Biochemist: The target is a ribosomal protein eL8/eL30/eS12/Gadd45 domain-containing protein from Eubacteriales.

Target sequence: MTKWRRNCWLMNDRLLSLLGLARRAGRLSLGNDPVLSSMEEGKVKLVLVCPDLSQRTLKGIESRAEAFGVPLVTIEQTMDQVSMSLGKRCGVLALNDEGFARKALTLTKTNGEDLII

Starting nanobody, numbered sequentially along the chain: QVQLQESGGGLVQPGGSLRLSCAASGFTLPIVDESWVRQAPGEGREWVSSIDWDDGYTYYADSVKGRFTIARDNVKNTLYLLMDSLKSDDTAVYYCARHIFDEAMRIIDYWGQGTQVTVSS

In silico complex, binder last:
Amino acid sequence: MTKWRRNCWLMNDRLLSLLGLARRAGRLSLGNDPVLSSMEEGKVKLVLVCPDLSQRTLKGIESRAEAFGVPLVTIEQTMDQVSMSLGKRCGVLALNDEGFARKALTLTKTNGEDLII
Amino acid sequence: QVQLQESGGGLVQPGGSLRLSCAASGFTLPIVDESWVRQAPGEGREWVSSIDWDDGYTYYADSVKGRFTIARDNVKNTLYLLMDSLKSDDTAVYYCARHIFDEAMRIIDYWGQGTQVTVSS
Repeated sequence: MTKWRRNCWLMNDRLLSLLGLARRAGRLSLGNDPVLSSMEEGKVKLVLVCPDLSQRTLKGIESRAEAFGVPLVTIEQTMDQVSMSLGKRCGVLALNDEGFARKALTLTKTNGEDLII
Repeated sequence: QVQLQESGGGLVQPGGSLRLSCAASGFTLPIVDESWVRQAPGEGREWVSSIDWDDGYTYYADSVKGRFTIARDNVKNTLYLLMDSLKSDDTAVYYCARHIFDEAMRIIDYWGQGTQVTVSS
């Protein structure tokens, strides 16, 4: 019989849960075009990309994030996991609030990697 | 049965303070986070503040940063919103919300009935 520890489950979902909160707060842009639009408006504090994003799309968003001076991180969650959690399949997201962005950076570091953005 | 009940609203002058409370009962499923959301007359709901259940990290809308404080008392199972330096723009019905995982691992929302805050100019 498989046991599920609540703490382990919450750790696996913590970034997706944060993104859900940010969306409910009106502080999340979902998808390539909304993210680019939000960057042009100067709203974006952090760009997040899924690891299964196409290389072509990744290079495009990296170039734009660099041009606007916006940090970008690759997250561990796939586009399918984002779709399951947020209800929209996308590989590019943006956090439009510094508090959410700072928390997201903390959560990407909890995997024991020293990620410098 | 699950219940969220807000209290502490009222009429206050600009520059005044209020403390809202949200008493929770009947919840057995894991909690993701808790929020305050407000709705002014004729407007959509506006997110105000949230607190992460696990580590207590707090988030605020820009319009309330430095004036409002969200806090949780786990012993009383009560969420608070401490509101200082109130302005007429803060006039709204304030709702507390709990965001929980259901048995299928989806996030669902529970809302209170709301408490009126009126800041007279």

Structural biologist: All structures and outcomes here come from computation rather than experiment.

Biochemist: The first round is Y59E, in the binder's CDR2. How does it fare?

Structural biologist: It ranks far lower than the start, which remains our baseline. Tyr59 lies against the target's Leu18, Leu21, Gly99, Phe100 and Lys103, while the glutamate variant cannot be placed reliably. This largely nonpolar patch probably suits an aromatic ring much better than a charge that prefers water.

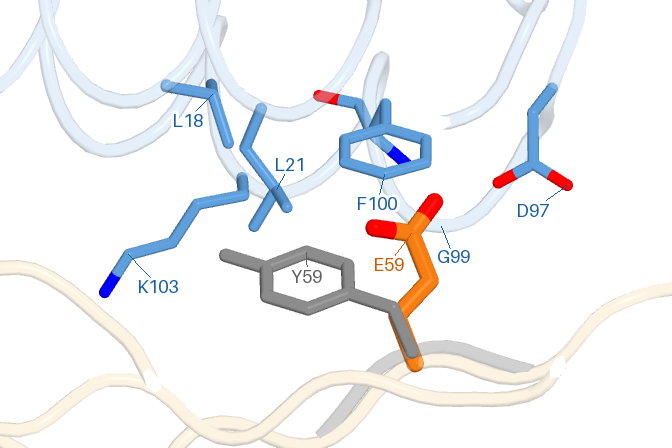
Y59E is overlaid on the baseline pose near target Leu18, Leu21 and Phe100, with the old side chain gray, the new one orange and target residues blue. Only one of the repeated predictions is pictured each time, with dashes for its possible hydrogen bonds; a bond that most other predictions lack is treated as absent in the text.

Biochemist: What about Y59E together with P30W, in CDR1?

Structural biologist: The predicted effect is again strongly negative. Binder Pro30 has no consistent target contact, and the variant's position is uncertain. Losing Tyr59 could explain the drop, and the tryptophan does not rescue it.

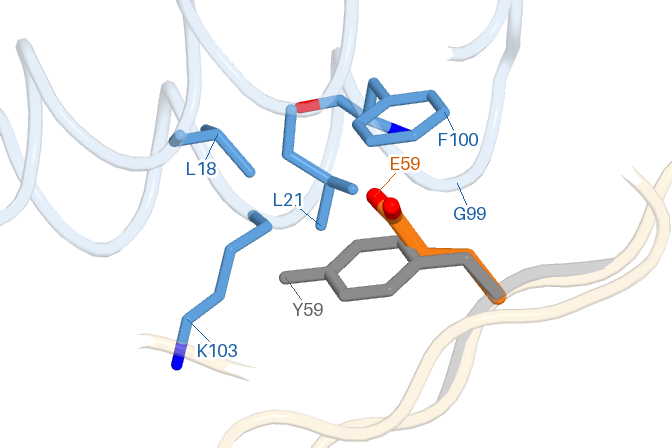
Y59E is overlaid on the baseline pose beside target Leu18, Leu21, Gly99, Phe100 and Lys103.

Biochemist: And L29E, also in CDR1?

Structural biologist: It ranks about level, so the baseline stays. Neither side chain steadily touches the target. Elsewhere, binder Asp54 gains a salt bridge to target Arg14, while binder Tyr59 loses contact with target Lys103.

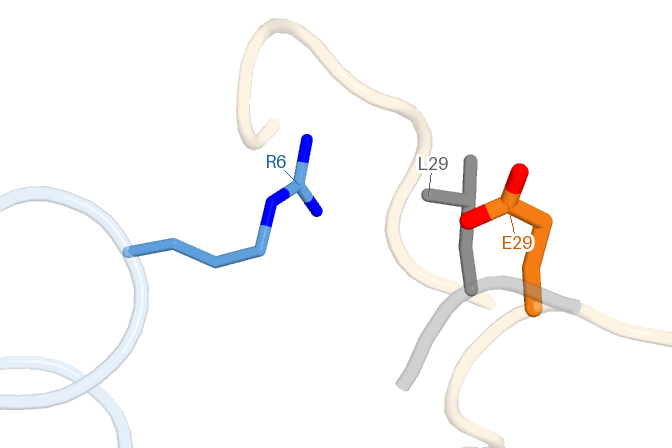
L29E is shown with target Arg6.

Biochemist: Suppose L29F comes with D55F, in CDR2.

Structural biologist: That pair is expected to hurt. Binder Asp55 forms salt bridges with target Arg14 and Lys103, which phenylalanine cannot make, and no dependable pose emerges. Lost charge pairing is a plausible cause, though neither replacement is isolated.

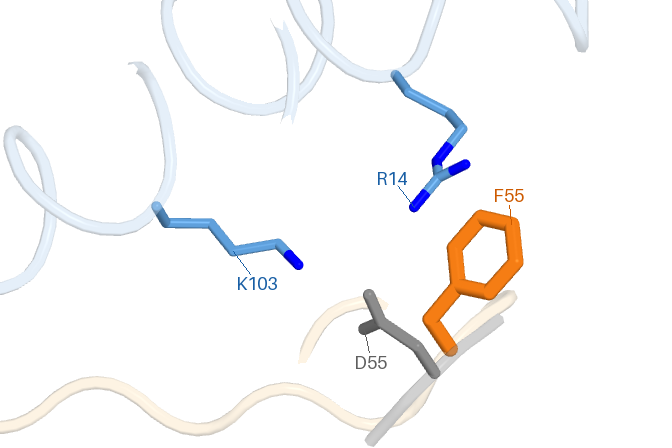
D55F appears with target Arg14 and Lys103.

Biochemist: What does S50D do in CDR2?

Structural biologist: It ranks lower. The binder's small Ser50 rests against target Leu21, and the variant has no convincing placement. A carboxylate beside leucine would probably shed water without gaining a partner.

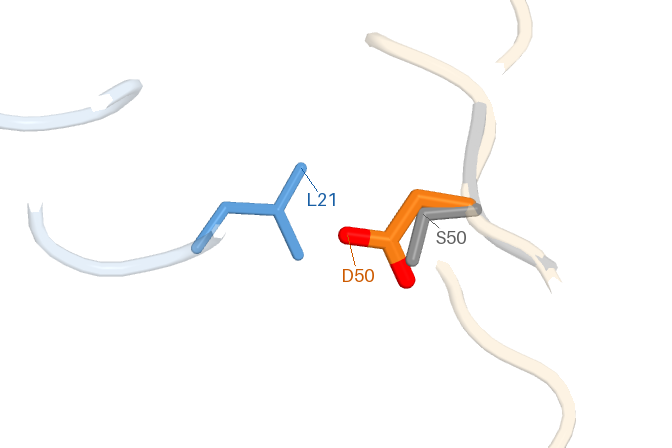
S50D is overlaid on the baseline pose beside target Leu21.

Biochemist: How about S35N, in CDR1?

Structural biologist: The predicted effect is large and negative. Binder Ser35 only grazes target Leu21, and the asparagine variant's pose is unresolved. There may be too little room, but so light a contact does not explain the size of the drop.

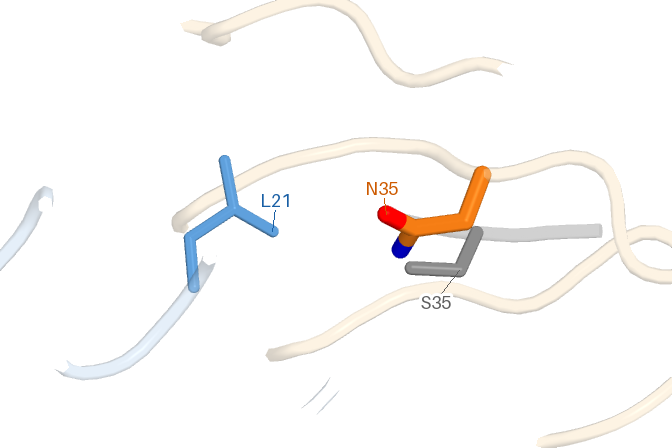
S35N is shown with target Leu21.

Biochemist: What happens with D55W plus M105W, in CDR3?

Structural biologist: Together they rank lower. Binder Met105 just brushes target Trp9, while replacing Asp55 removes the charge paired with target Arg14 and Lys103. With no trustworthy pose, I cannot say what either tryptophan touches or divide the blame.

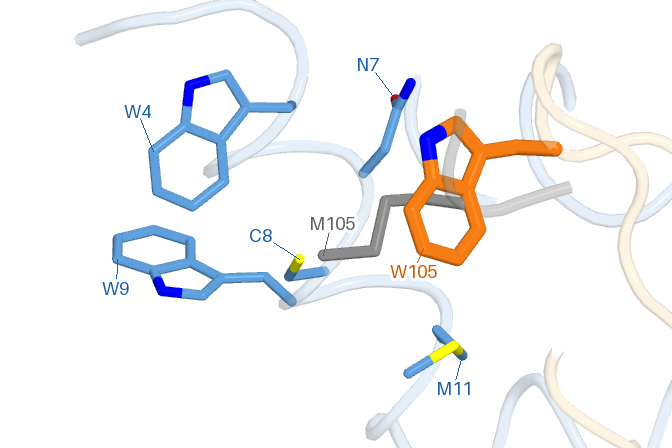
M105W appears with target Trp4, Asn7, Cys8, Trp9 and Met11.

Biochemist: And V32I, in CDR1?

Structural biologist: The predicted effect is neutral, and valine stays. Both side chains make only glancing contact with target Ser17, so the extra carbon seems to add little.

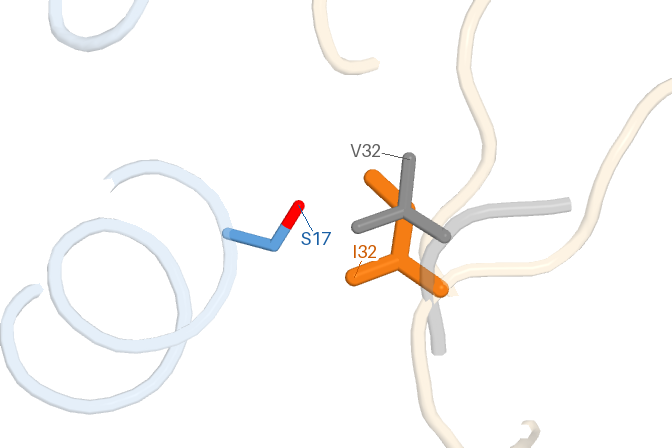
V32I is shown with target Ser17.

Biochemist: How do T28S in CDR1 and S50G fare together?

Structural biologist: They are expected to hurt badly. Binder Thr28 has no regular target partner, whereas Ser50 meets target Leu21, and the variant cannot be positioned with confidence. Glycine may remove that packing or loosen the backbone, though its share is not isolated.

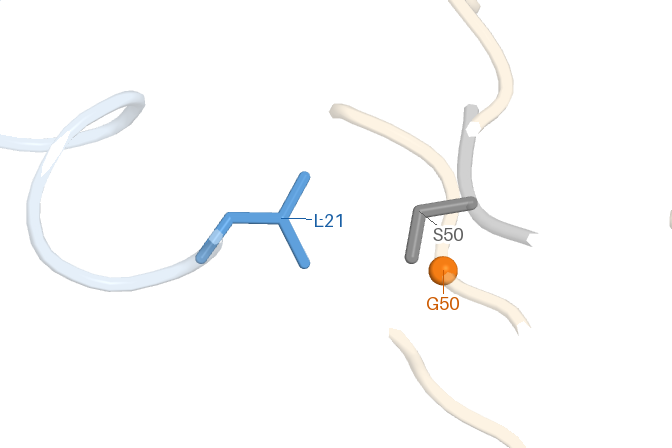
S50G appears beside target Leu21.

Biochemist: What about T28V alone?

Structural biologist: It ranks about the same and is not kept. Neither residue holds a target contact. That tolerance hints that position 50 matters more in the previous round, although valine is not serine.

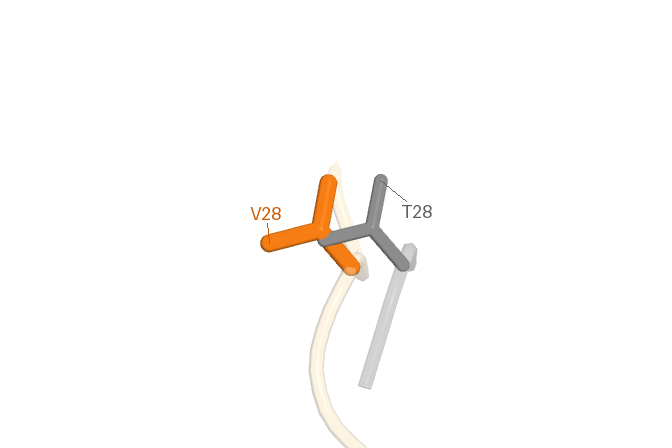
T28V is shown with no target residue close enough to draw.

Biochemist: Now take D33N, in CDR1, with S50D.

Structural biologist: This variant ranks far lower. Binder Asp33 touches target Leu21 and forms a salt bridge with target Arg24; the new contacts are uncertain. The drop exceeds that for S50D alone, suggesting that asparagine adds a cost here, perhaps by giving up the bridge.

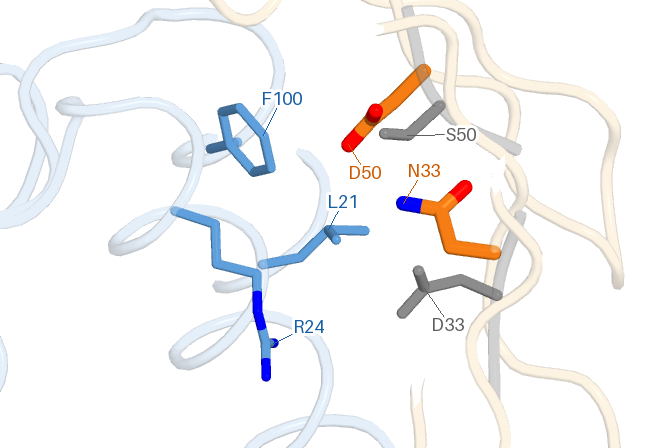
D33N and S50D appear with target Leu21, Arg24 and Phe100.

Biochemist: And S50F with F101E, in CDR3?

Structural biologist: The predicted effect is strongly negative. In the baseline, Ser50 meets target Leu21 and Phe101 meets target Trp9, but the variant has no reliable arrangement. A ring at 50 might crowd the interface, and glutamate at 101 gives up aromatic packing. Either could contribute.

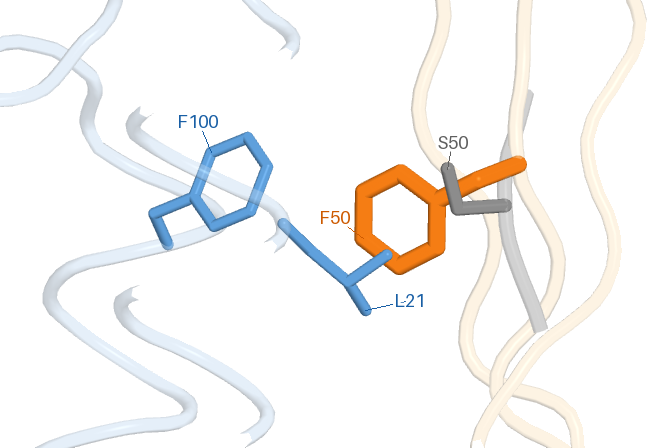
S50F is shown with target Leu21 and Phe100.

Biochemist: What if P30D accompanies D55W?

Structural biologist: That is expected to hurt a great deal. Binder Asp55's bridges to target Arg14 and Lys103 are again sacrificed, and the pose is unclear. The fall is steeper than with D55W and M105W, so the accompanying replacement seems to matter, though binder Pro30 has no steady contact to explain it.

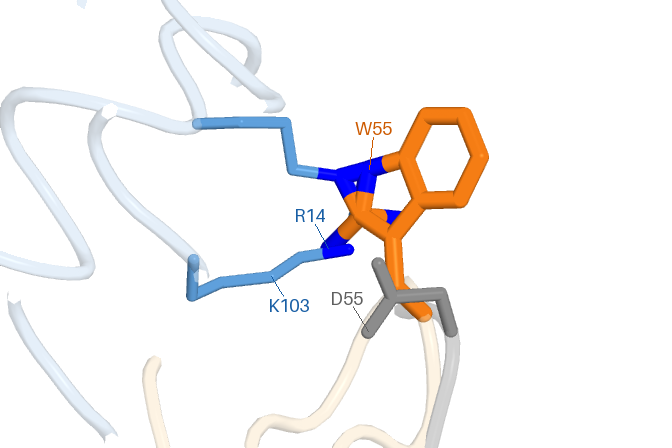
D55W appears with target Arg14 and Lys103.

Biochemist: How does H99D fare, in CDR3?

Structural biologist: It ranks lower, leaving the start as our baseline. Binder His99 lies against target Arg24. Aspartate might seem a natural partner for arginine, but no credible pose supports that pairing. The shorter side chain may simply fit less well.

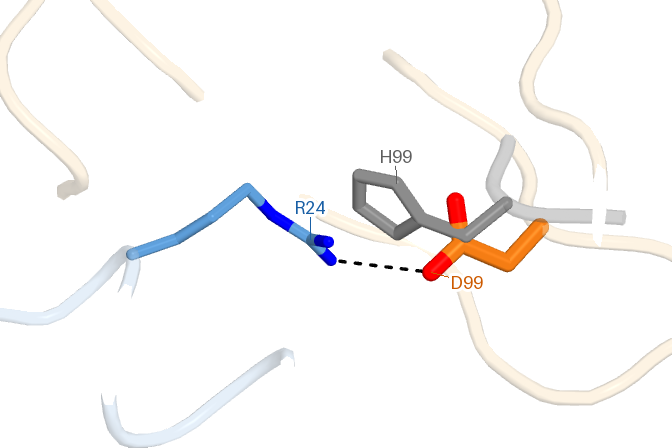
H99D is shown with target Arg24.

Biochemist: What about F101S?

Structural biologist: It ranks higher and becomes the baseline. Binder Phe101 leans on target Trp9, whereas Ser101 meets target Met11. A smaller residue may let this stretch of the target settle against the binder more comfortably, though the contacts alone do not establish why.

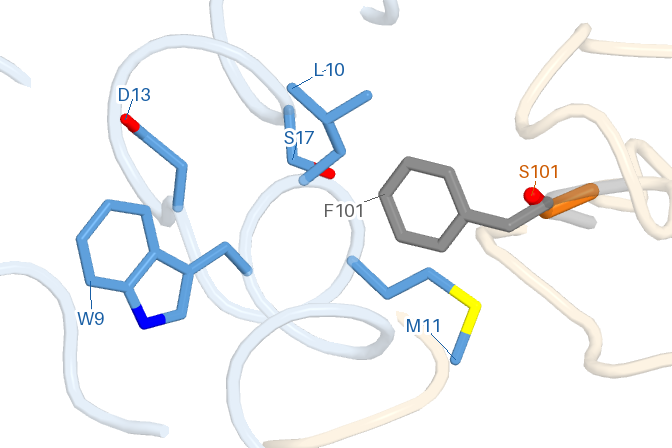
F101S appears with target Trp9, Met11 and Ser17.

Biochemist: On that baseline, what do P30N and H99P do?

Structural biologist: Their predicted effect is negative, so neither is kept. Binder Pro30 now touches target Met11, a contact Asn30 loses, while Pro99 still meets target Arg24. The pose shifts: binder Asp33 loses its salt bridge to Arg24, and binder Asp54 gains one to target Arg14. Removing one proline and adding another could reshape both loops.

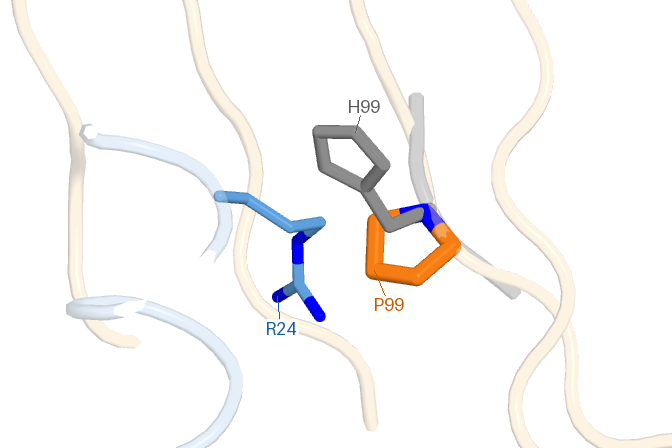
H99P is shown with target Arg24.

Biochemist: And S101F with I107F, both in CDR3?

Structural biologist: The pair ranks far higher and is carried forward. The pose shifts, and restored Phe101 contacts target Leu16 and Ser17 in place of serine's Met11 contact. Where binder Ile107 only skims target Arg24, Phe107 lies across Ser17, Gly20 and Arg24. Glycine's lack of a side chain probably leaves room for a ring on that helix. Binder Asp109 now packs and forms a salt bridge with Arg24, whose bridge to binder Asp33 disappears, and binder Asp52 pairs with target Lys103.

This design differs from the start only by I107F, so that replacement accounts for the gain over the start.

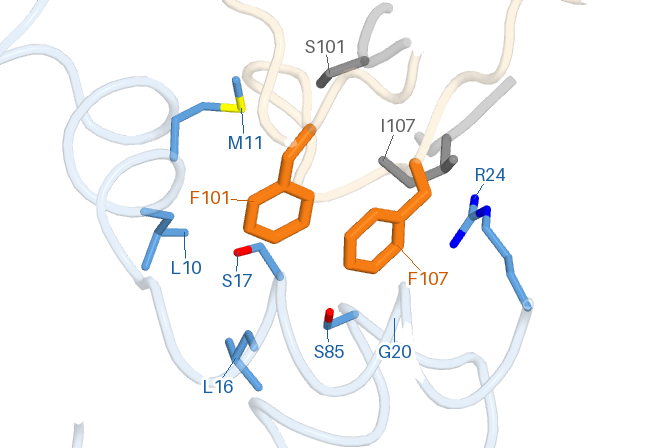
I107F and S101F appear with target Leu16, Ser17, Gly20 and Arg24.

Biochemist: What does D33G do from there?

Structural biologist: It is expected to help, and joins the baseline. Binder Asp33, now without its salt bridge, sits against target Leu21, which Gly33 scarcely reaches. Binder Val32 gains contact with target Ser17 and Leu21, and binder His99 with Leu21. Meanwhile, binder Ser50 and Tyr59 lose Leu21, and Phe107 loses Ser17. Removing an unpaired charge beside leucine probably lets its neighbours repack, a benefit that might not hold in the starting pose.

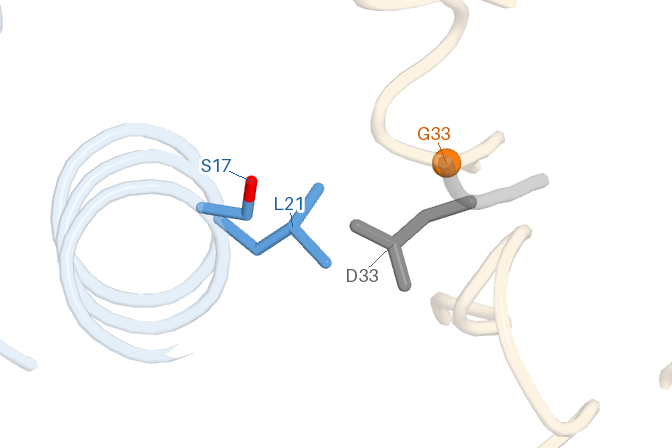
D33G is shown with target Ser17 and Leu21.

Biochemist: Which design is best overall?

Structural biologist: The one carrying D33G and I107F, with Phe101 restored. It ranks far higher than the start, and its interface is predicted with confidence.

Its sequence is: QVQLQESGGGLVQPGGSLRLSCAASGFTLPIVGESWVRQAPGEGREWVSSIDWDDGYTYYADSVKGRFTIARDNVKNTLYLLMDSLKSDDTAVYYCARHIFDEAMRFIDYWGQGTQVTVSS

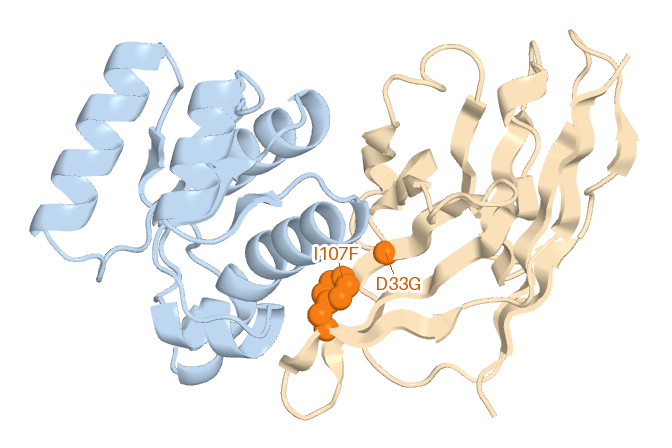
The final complex shows the target in pale blue and the binder in pale orange, with orange spheres marking the changes D33G and I107F.

Biochemist: So what does this target want from a binder?

Structural biologist: The predictions favor aromatic side chains over its helices: binder Tyr59 on target Leu18, Gly99, Phe100 and Lys103, and binder Phe107 on target Gly20, Leu21 and Arg24. The binder's Trp47 covers target Ala25, Arg27 and Phe100, and its Phe101 covers Leu16, Ser17 and Ser85. Binder Val32 and His99 close around target Leu21, while binder Met105 reaches target Trp9 and Met84.

They also favor acidic residues where a positive partner is within reach: binder Asp54, Asp55 and Asp109 pair with target Arg14, Lys103 and Arg24, respectively. Once Asp109 takes over that arginine, glycine is preferred to aspartate at binder position 33.

On the binder, they favor keeping serine at 35 and 50 and avoiding acids at 50, 59 and 99. Aromatics at 55 also look unfavorable, though they appear only in paired replacements.